Researcher: The target is bacterial desulfoferrodoxin: MTCCGQHMTELVPGSVDASHEKHVPVIKVEGDKAIVHIGSVDHPMLAEHYIEWVYLQSEDGGQRKCLQPGGAPEAVFALGGAKVVAAYAYCNLHGLWKANA

The starting design is a 93-residue minibinder: MELIEKVAKELVEKLKEKFGDVSYSVKKDDPNIINISIKVKDFTITIGEDKPDDNVDYKYKNKYEIFINKDGRIFMMDKDGIYEYEDIFEIIK

Predicted structure:
Amino acid sequence: MTCCGQHMTELVPGSVDASHEKHVPVIKVEGDKAIVHIGSVDHPMLAEHYIEWVYLQSEDGGQRKCLQPGGAPEAVFALGGAKVVAAYAYCNLHGLWKANA
Amino acid sequence: MELIEKVAKELVEKLKEKFGDVSYSVKKDDPNIINISIKVKDFTITIGEDKPDDNVDYKYKNKYEIFINKDGRIFMMDKDGIYEYEDIFEIIK
């Protein structure tokens, strides 16, 4: 057994009990862009409590964008003509959250 | 060539050897962000790297993350390199 081995970890959407309104992503498609906002009520973006990243699954693949404390709880993705399937957001305290397109 | 692109090419070659049909795409729509997406079987593997603003100390500096998505099940790790593809192969086999 290696001391410093790294393994993949499964993240289960909604496994941590927390506000759905602040965590479930909201997906809006405008032209060739997907705008993913977290959530229907703005999630905090503080150093100790923020959305770390947003992942967009489209029919042609995936895209991840990291977010920073002090910024908006939002990520914008170019679609390149692809159809959105789902969006995911990861909160540093409350785990992974998902919305289907 | 970025490290993430080199890592992705090696992974694609190994996946082709084991599973055959593999596709690969790169998205750089933000100058500070690169995403490489690999599709194999019914999985999407995404390797993402954010390059932080030079004026901000950023915890992800010189790191990348690997995501596997199978029908909503998300598996991930963050590494400064992929030396052990075994976890990926165990998930997608």

How does it sit on the target?

Modeller: Every structure here, and every gain, loss or lack of change, is computed rather than measured. The binder lays its sheet against the target's strands. On strand 5, binder I74 and M76 form backbone hydrogen bonds with target L11 and T9. Their side chains, with binder F67, cover a largely aromatic patch comprising target L11, W53, Y55, Y88 and L96. Strands 2 and 3 make polar contacts along target Q57 to C66, and binder D50 and E65 form salt bridges with target R64.

Researcher: What does G48S, on strand 3, do?

Modeller: It ranks higher and becomes the current lead. Glycine offers target R64 only a backbone hydrogen bond. Serine rests against that arginine and bonds to both its backbone and its side chain, so a small hydroxyl group seems to use this space well.

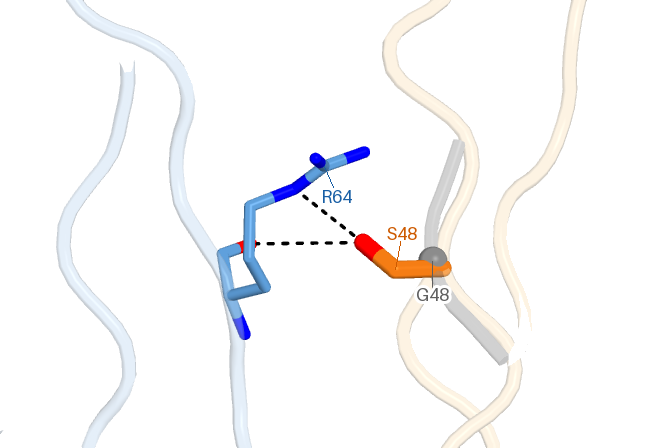
G48S beside target R64, with the old residue gray, the new one orange and the target blue. These views use one predicted model apiece and draw its polar contacts as dashes; only those that persist from model to model count as bonds in the text.

Researcher: And D29N, in the loop after strand 1?

Modeller: It ranks far lower. Both residues touch target A78 and hydrogen-bond to its backbone, so the local contacts do not explain the drop. Elsewhere, hydrogen bonds from binder S48 to target R64 and from binder G72 to target Y88 disappear, which may contribute.

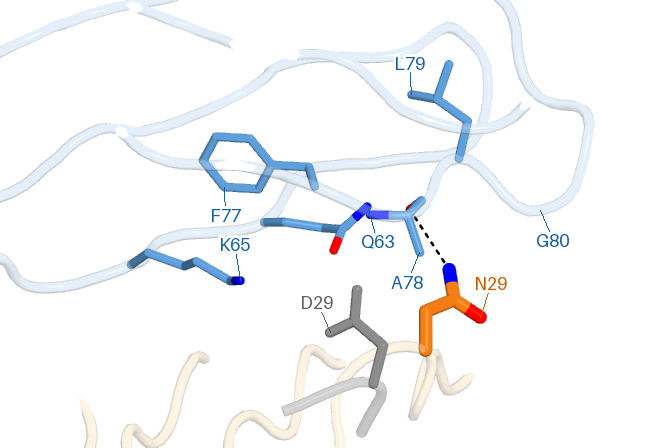
D29N with target Q63, K65 and F77 to G80.

Researcher: How about D50Q+M76Q+I91F, on strand 3, strand 5 and helix 2?

Modeller: The mutant is predicted to be neutral and is not kept. Q50 holds target C66 as aspartate does. Q76 retains the backbone pairing with target T9 but gives up methionine's packing against target L11 and W53. Binder residue 91 shifts from target M8 to M1.

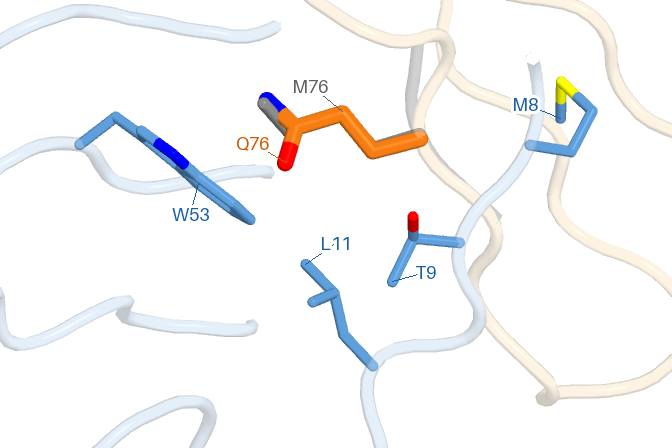
M76Q with target M8, T9, L11 and W53.

Researcher: What about D50Q+N69L+M76Q, which involves strand 4?

Modeller: This is predicted to be beneficial, and all three mutations join G48S in the current lead. Q50 and Q76 behave as before. Binder N69 hydrogen-bonds to target Q57, whereas leucine trades that bond for packing across target Y55, Q57 and Y88. A nonpolar side chain beside two tyrosines plausibly explains the gain, though no mutant isolates N69L.

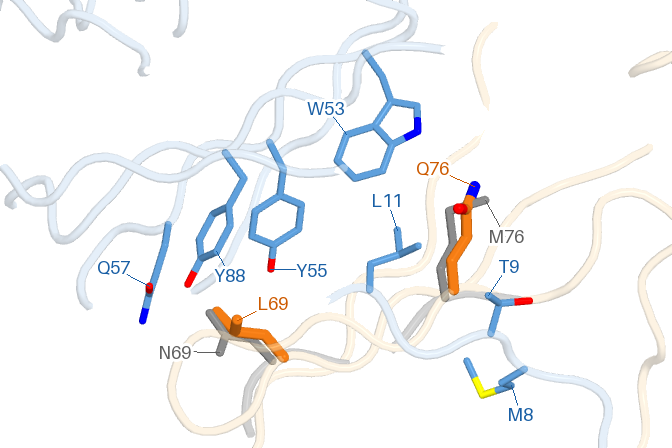
M76Q and N69L with target residues including L11, W53, Y55, Q57 and Y88.

Researcher: How does D30N+S48P+Q76D fare, across a loop and two strands?

Modeller: It ranks far lower, with no reliable placement on the target. In the current lead, binder D30 forms a salt bridge with target K65, binder S48 now only grazes target R64, and binder Q76 pairs with target T9. Proline could disrupt strand 3, but the three effects cannot be separated.

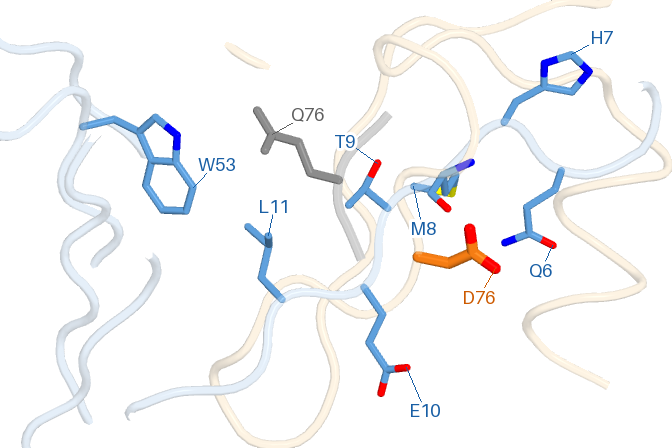
Q76D overlaid on the current lead's pose, with target Q6 to L11 and W53.

Researcher: And F67L, on strand 4?

Modeller: The ranking hardly moves, so F67 stays. Leucine preserves the ring's contacts with target W53 and R64 and also reaches Y55. This suggests that hydrophobic bulk is enough here, with or without an aromatic ring.

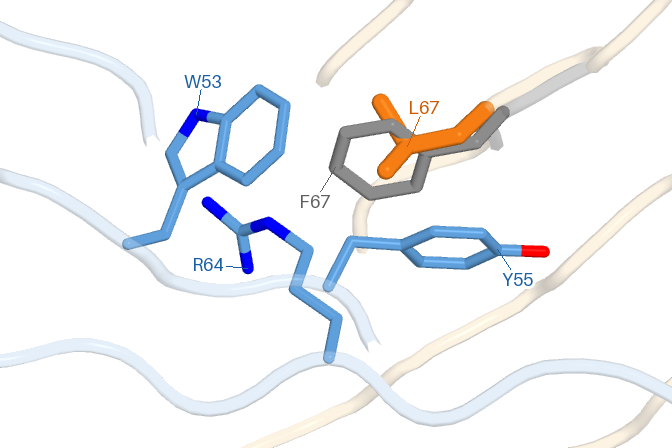
F67L with target W53, Y55 and R64.

Researcher: What of F67H+L69F+R73Y, on strands 4 and 5?

Modeller: It is predicted to be strongly deleterious. H67 still meets target W53 and R64 but is more polar. F69 keeps target Y55 and Y88 while losing Q57, and Y73 keeps target V12 but lacks arginine's salt bridge to target E10. Any of these changes could contribute.

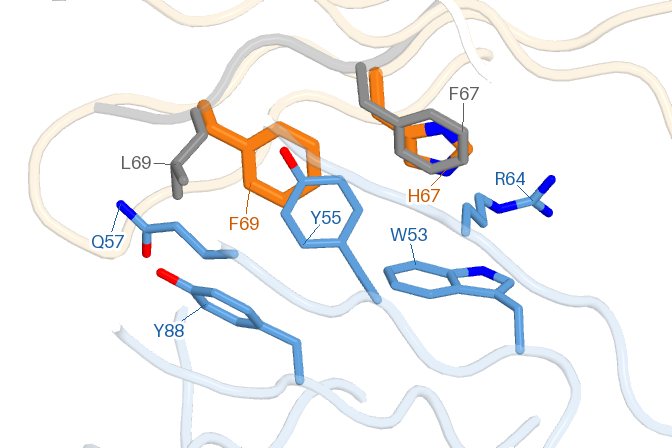
L69F and F67H with target W53, Y55, Q57, R64 and Y88.

Researcher: And G72F+R73M+D87P, in a loop, strand 5 and helix 2?

Modeller: That is expected to hurt. F72 leans on target K98, which glycine only skims. M73 touches target E10 without the salt bridge, and P87 loses aspartate's contact with target H7. Both mutants that replace binder R73 rank lower, hinting that its charge matters, although a proline in a helix is also suspect.

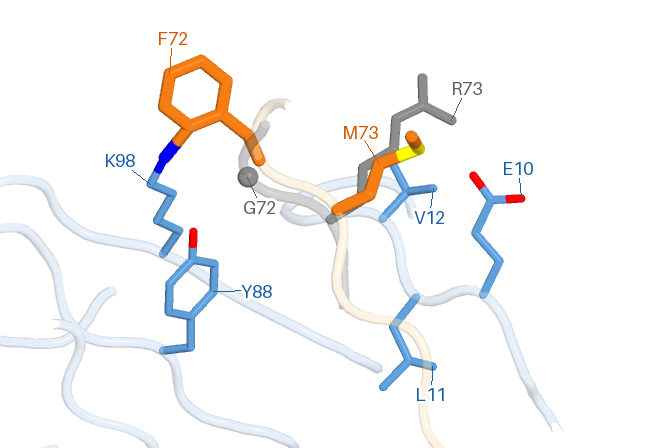
G72F and R73M with target E10, L11, V12, Y88 and K98.

Researcher: What does I74L do on strand 5?

Modeller: It is predicted to be neutral and is not adopted. Leucine keeps the backbone pairing with target L11 and covers the same target W53, Y55, Y88 and L96. At this size, the position of the branch seems unimportant.

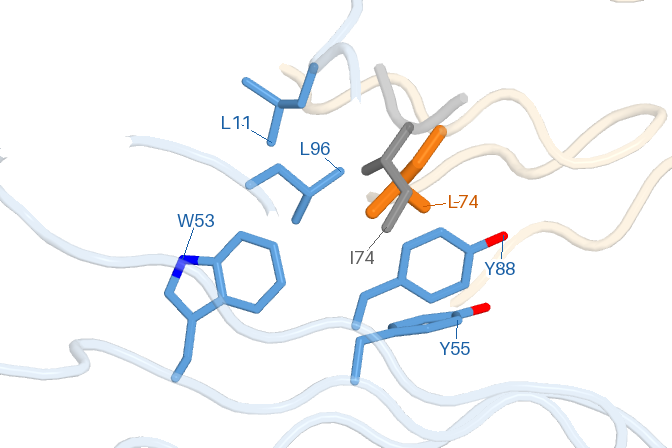
I74L with target L11, W53, Y55, Y88 and L96.

Researcher: And the loop mutation I82V?

Modeller: It ranks level with the current lead. Isoleucine just brushes target H7 and valine makes no lasting contact, so there appears to be little to lose.

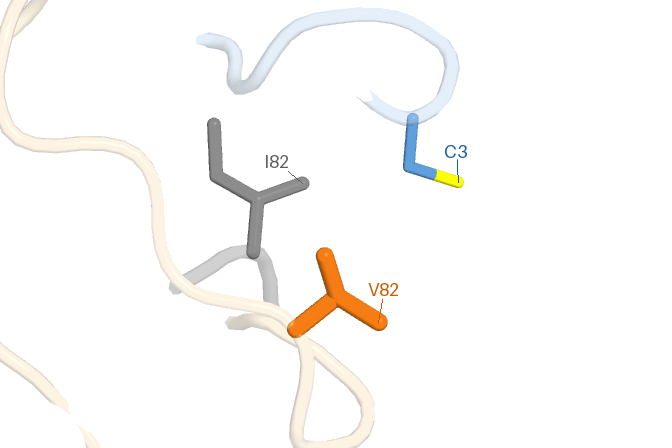
I82V near target C3, with the earlier binder overlaid on the mutant's pose.

Researcher: What about I82N at the same spot?

Modeller: No real change is expected, and I82 stays. Asparagine also has no persistent partner on the target. Tolerance of both polar and nonpolar residues fits a peripheral position.

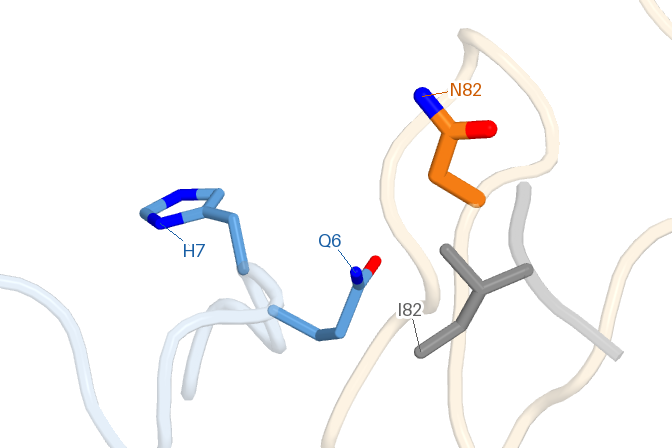
I82N with target Q6 and H7.

Researcher: How does D29Y+I74W+D78N do, changing two loops and strand 5?

Modeller: It ranks about the same and is not kept. Y29 adds target Q63 and L79 to the A78 contact, and W74 retains the aromatic patch while packing against target L11. N78 keeps its backbone pairing with target H7 and adds hydrogen bonds to target Q6 and T9. Extra contacts thus need not improve a design. The result also argues against a strict need for negative charge at binder position 29.

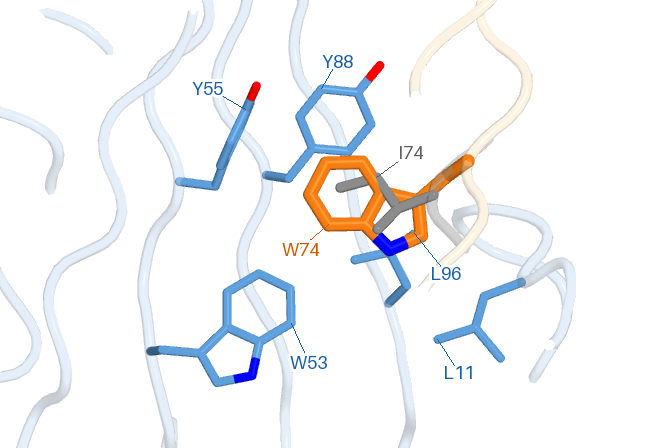
I74W with target L11, W53, Y55, Y88 and L96.

Researcher: And F75V, on strand 5?

Modeller: The prediction is neutral, leaving the current lead unchanged. Valine still reaches target M8 and E10, so the full ring seems dispensable.

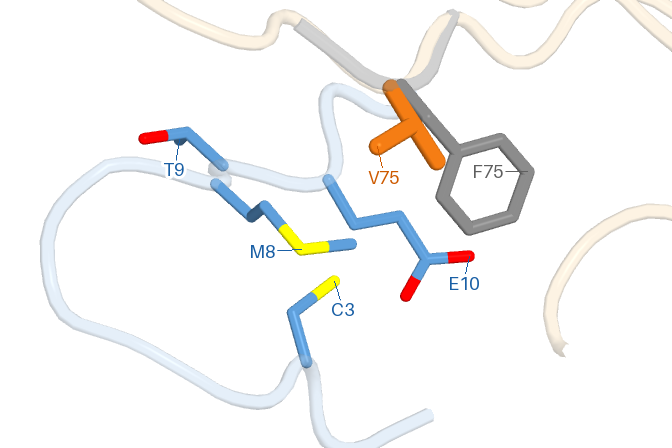
F75V with target C3, M8, T9 and E10.

Researcher: What happens with S48W, on strand 3?

Modeller: It ranks lower. Where serine only grazes target R64, tryptophan bonds to that residue's backbone and lies against both it and target C66. Binder I74 loses target Y55, but it also does so in the neutral F67L mutant. The contacts give no clear cause, though the large ring may be hard to accommodate.

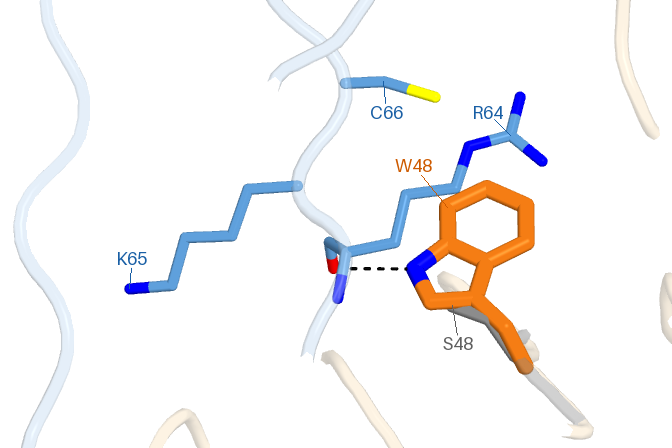
S48W with target R64, K65 and C66.

Researcher: And I74V, on strand 5?

Modeller: It is expected to hurt badly. Valine keeps the backbone pairing and touches target L11, Y88 and L96, but no longer reaches W53 or Y55. Since leucine is tolerated, as is tryptophan in combination, the likely problem is a side chain too short to fill the patch.

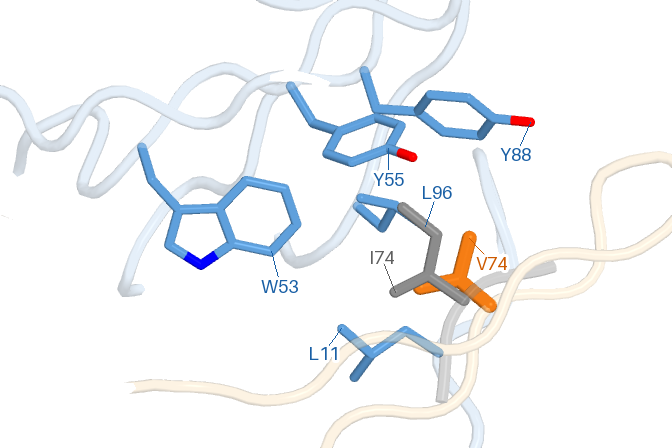
I74V with target L11, W53, Y55, Y88 and L96.

Researcher: How about E65P, on strand 4?

Modeller: This mutant ranks far lower and has no dependable pose. Glutamate's salt bridge to target R64 is necessarily gone. Proline also lacks a backbone NH and fits strands poorly, so it may distort the binder's sheet.

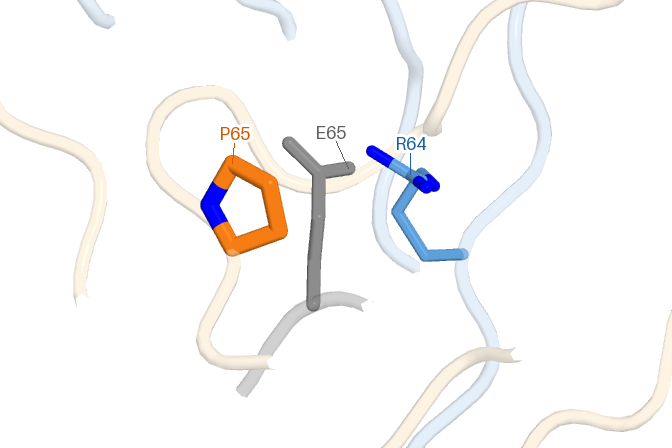
E65P overlaid on the current lead's pose, beside target R64.

Researcher: What does N35G do on strand 2?

Modeller: It is predicted to be deleterious. Asparagine lies against target Q63 and bonds to the backbone of target R64, while glycine scarcely reaches target G62. Binder S37 and K39 also lose their bonds to the target backbone, suggesting that N35 helps align this whole polar row.

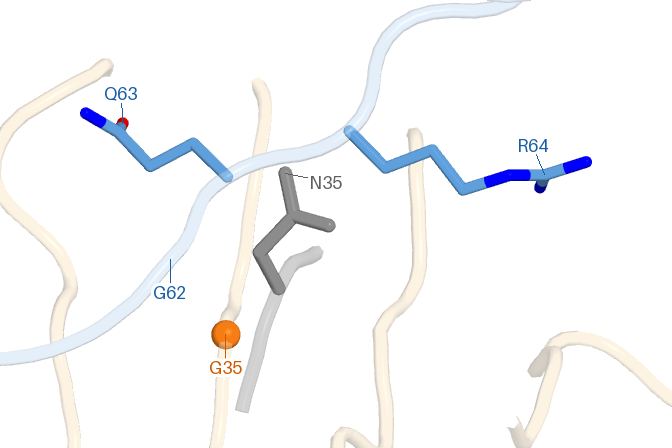
N35G with target G62, Q63 and R64.

Researcher: And the loop mutation K79A?

Modeller: It ranks about equal, so K79 stays. Lysine makes only glancing contact with target E52, and alanine has no regular partner. Binder I74 loses target W53 and Y55 here without penalty, so those lost contacts alone cannot account for I74V.

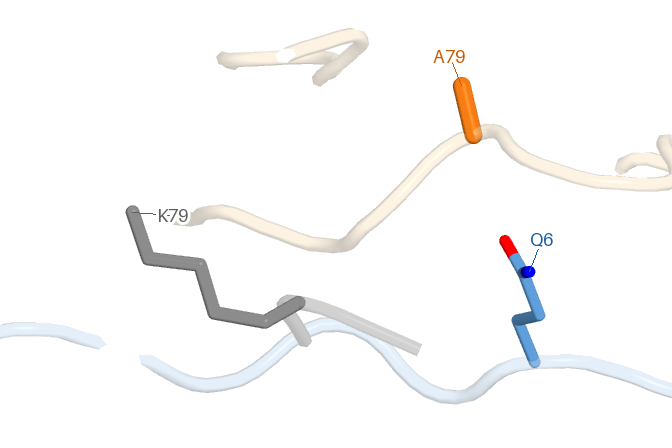
K79A near target Q6, with the earlier binder overlaid on the mutant's pose.

Researcher: What about E65K, on strand 4?

Modeller: It is expected to help and enters the current lead. The salt bridge to target R64 goes, and lysine hardly meets that arginine. Instead, binder S48 and the backbone of binder K63 hydrogen-bond to it, while binder D78 gains a bond to target T9. Removing glutamate may free the arginine for other partners. It also suggests that E65P suffers from the proline itself more than from the missing salt bridge.

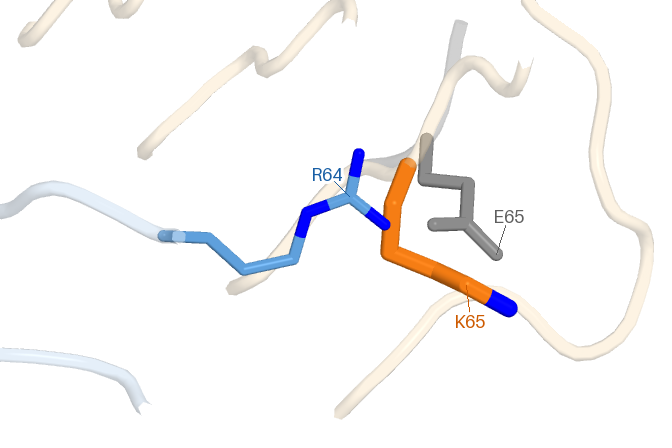
E65K beside target R64.

Researcher: Which design is best overall?

Modeller: G48S+D50Q+E65K+N69L+M76Q ranks far higher than the start, and its interface is predicted with confidence. Its sequence is: MELIEKVAKELVEKLKEKFGDVSYSVKKDDPNIINISIKVKDFTITISEQKPDDNVDYKYKNKYKIFILKDGRIFQMDKDGIYEYEDIFEIIK

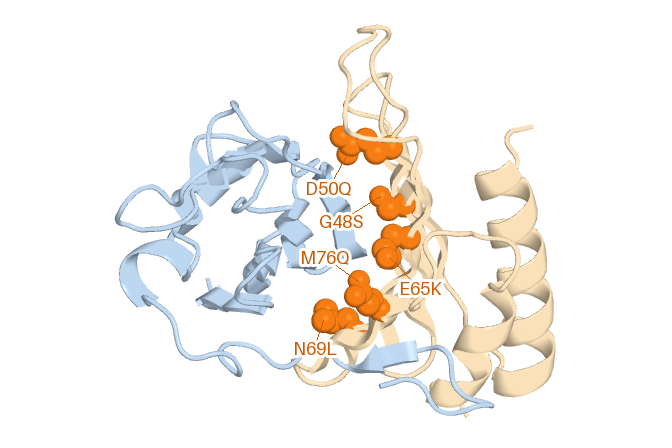
The final complex, with the target pale blue, the binder pale orange and the mutated side chains as orange spheres.

Researcher: What does this target want from a binder?

Modeller: The predictions favor a sheet whose positions 74 and 76 pair by backbone with target L11 and T9, and whose hydrophobic side chains cover target W53, Y55 and Y88. On the binder, that means isoleucine or leucine at 74, phenylalanine or leucine at 67, and probably leucine at 69.

Along target G62 to C66, they favor hydrogen-bonding side chains, notably binder N35 and a small serine at 48. Lysine is preferred to glutamate at binder 65, despite the nearby target R64, and binder R73 is probably worth keeping opposite target E10. Binder positions 75, 79 and 82 tolerate the substitutions tried.

In the binder, the predictions argue against valine at 74, tryptophan at 48, glycine at 35, asparagine at 29 and proline in the interface strands.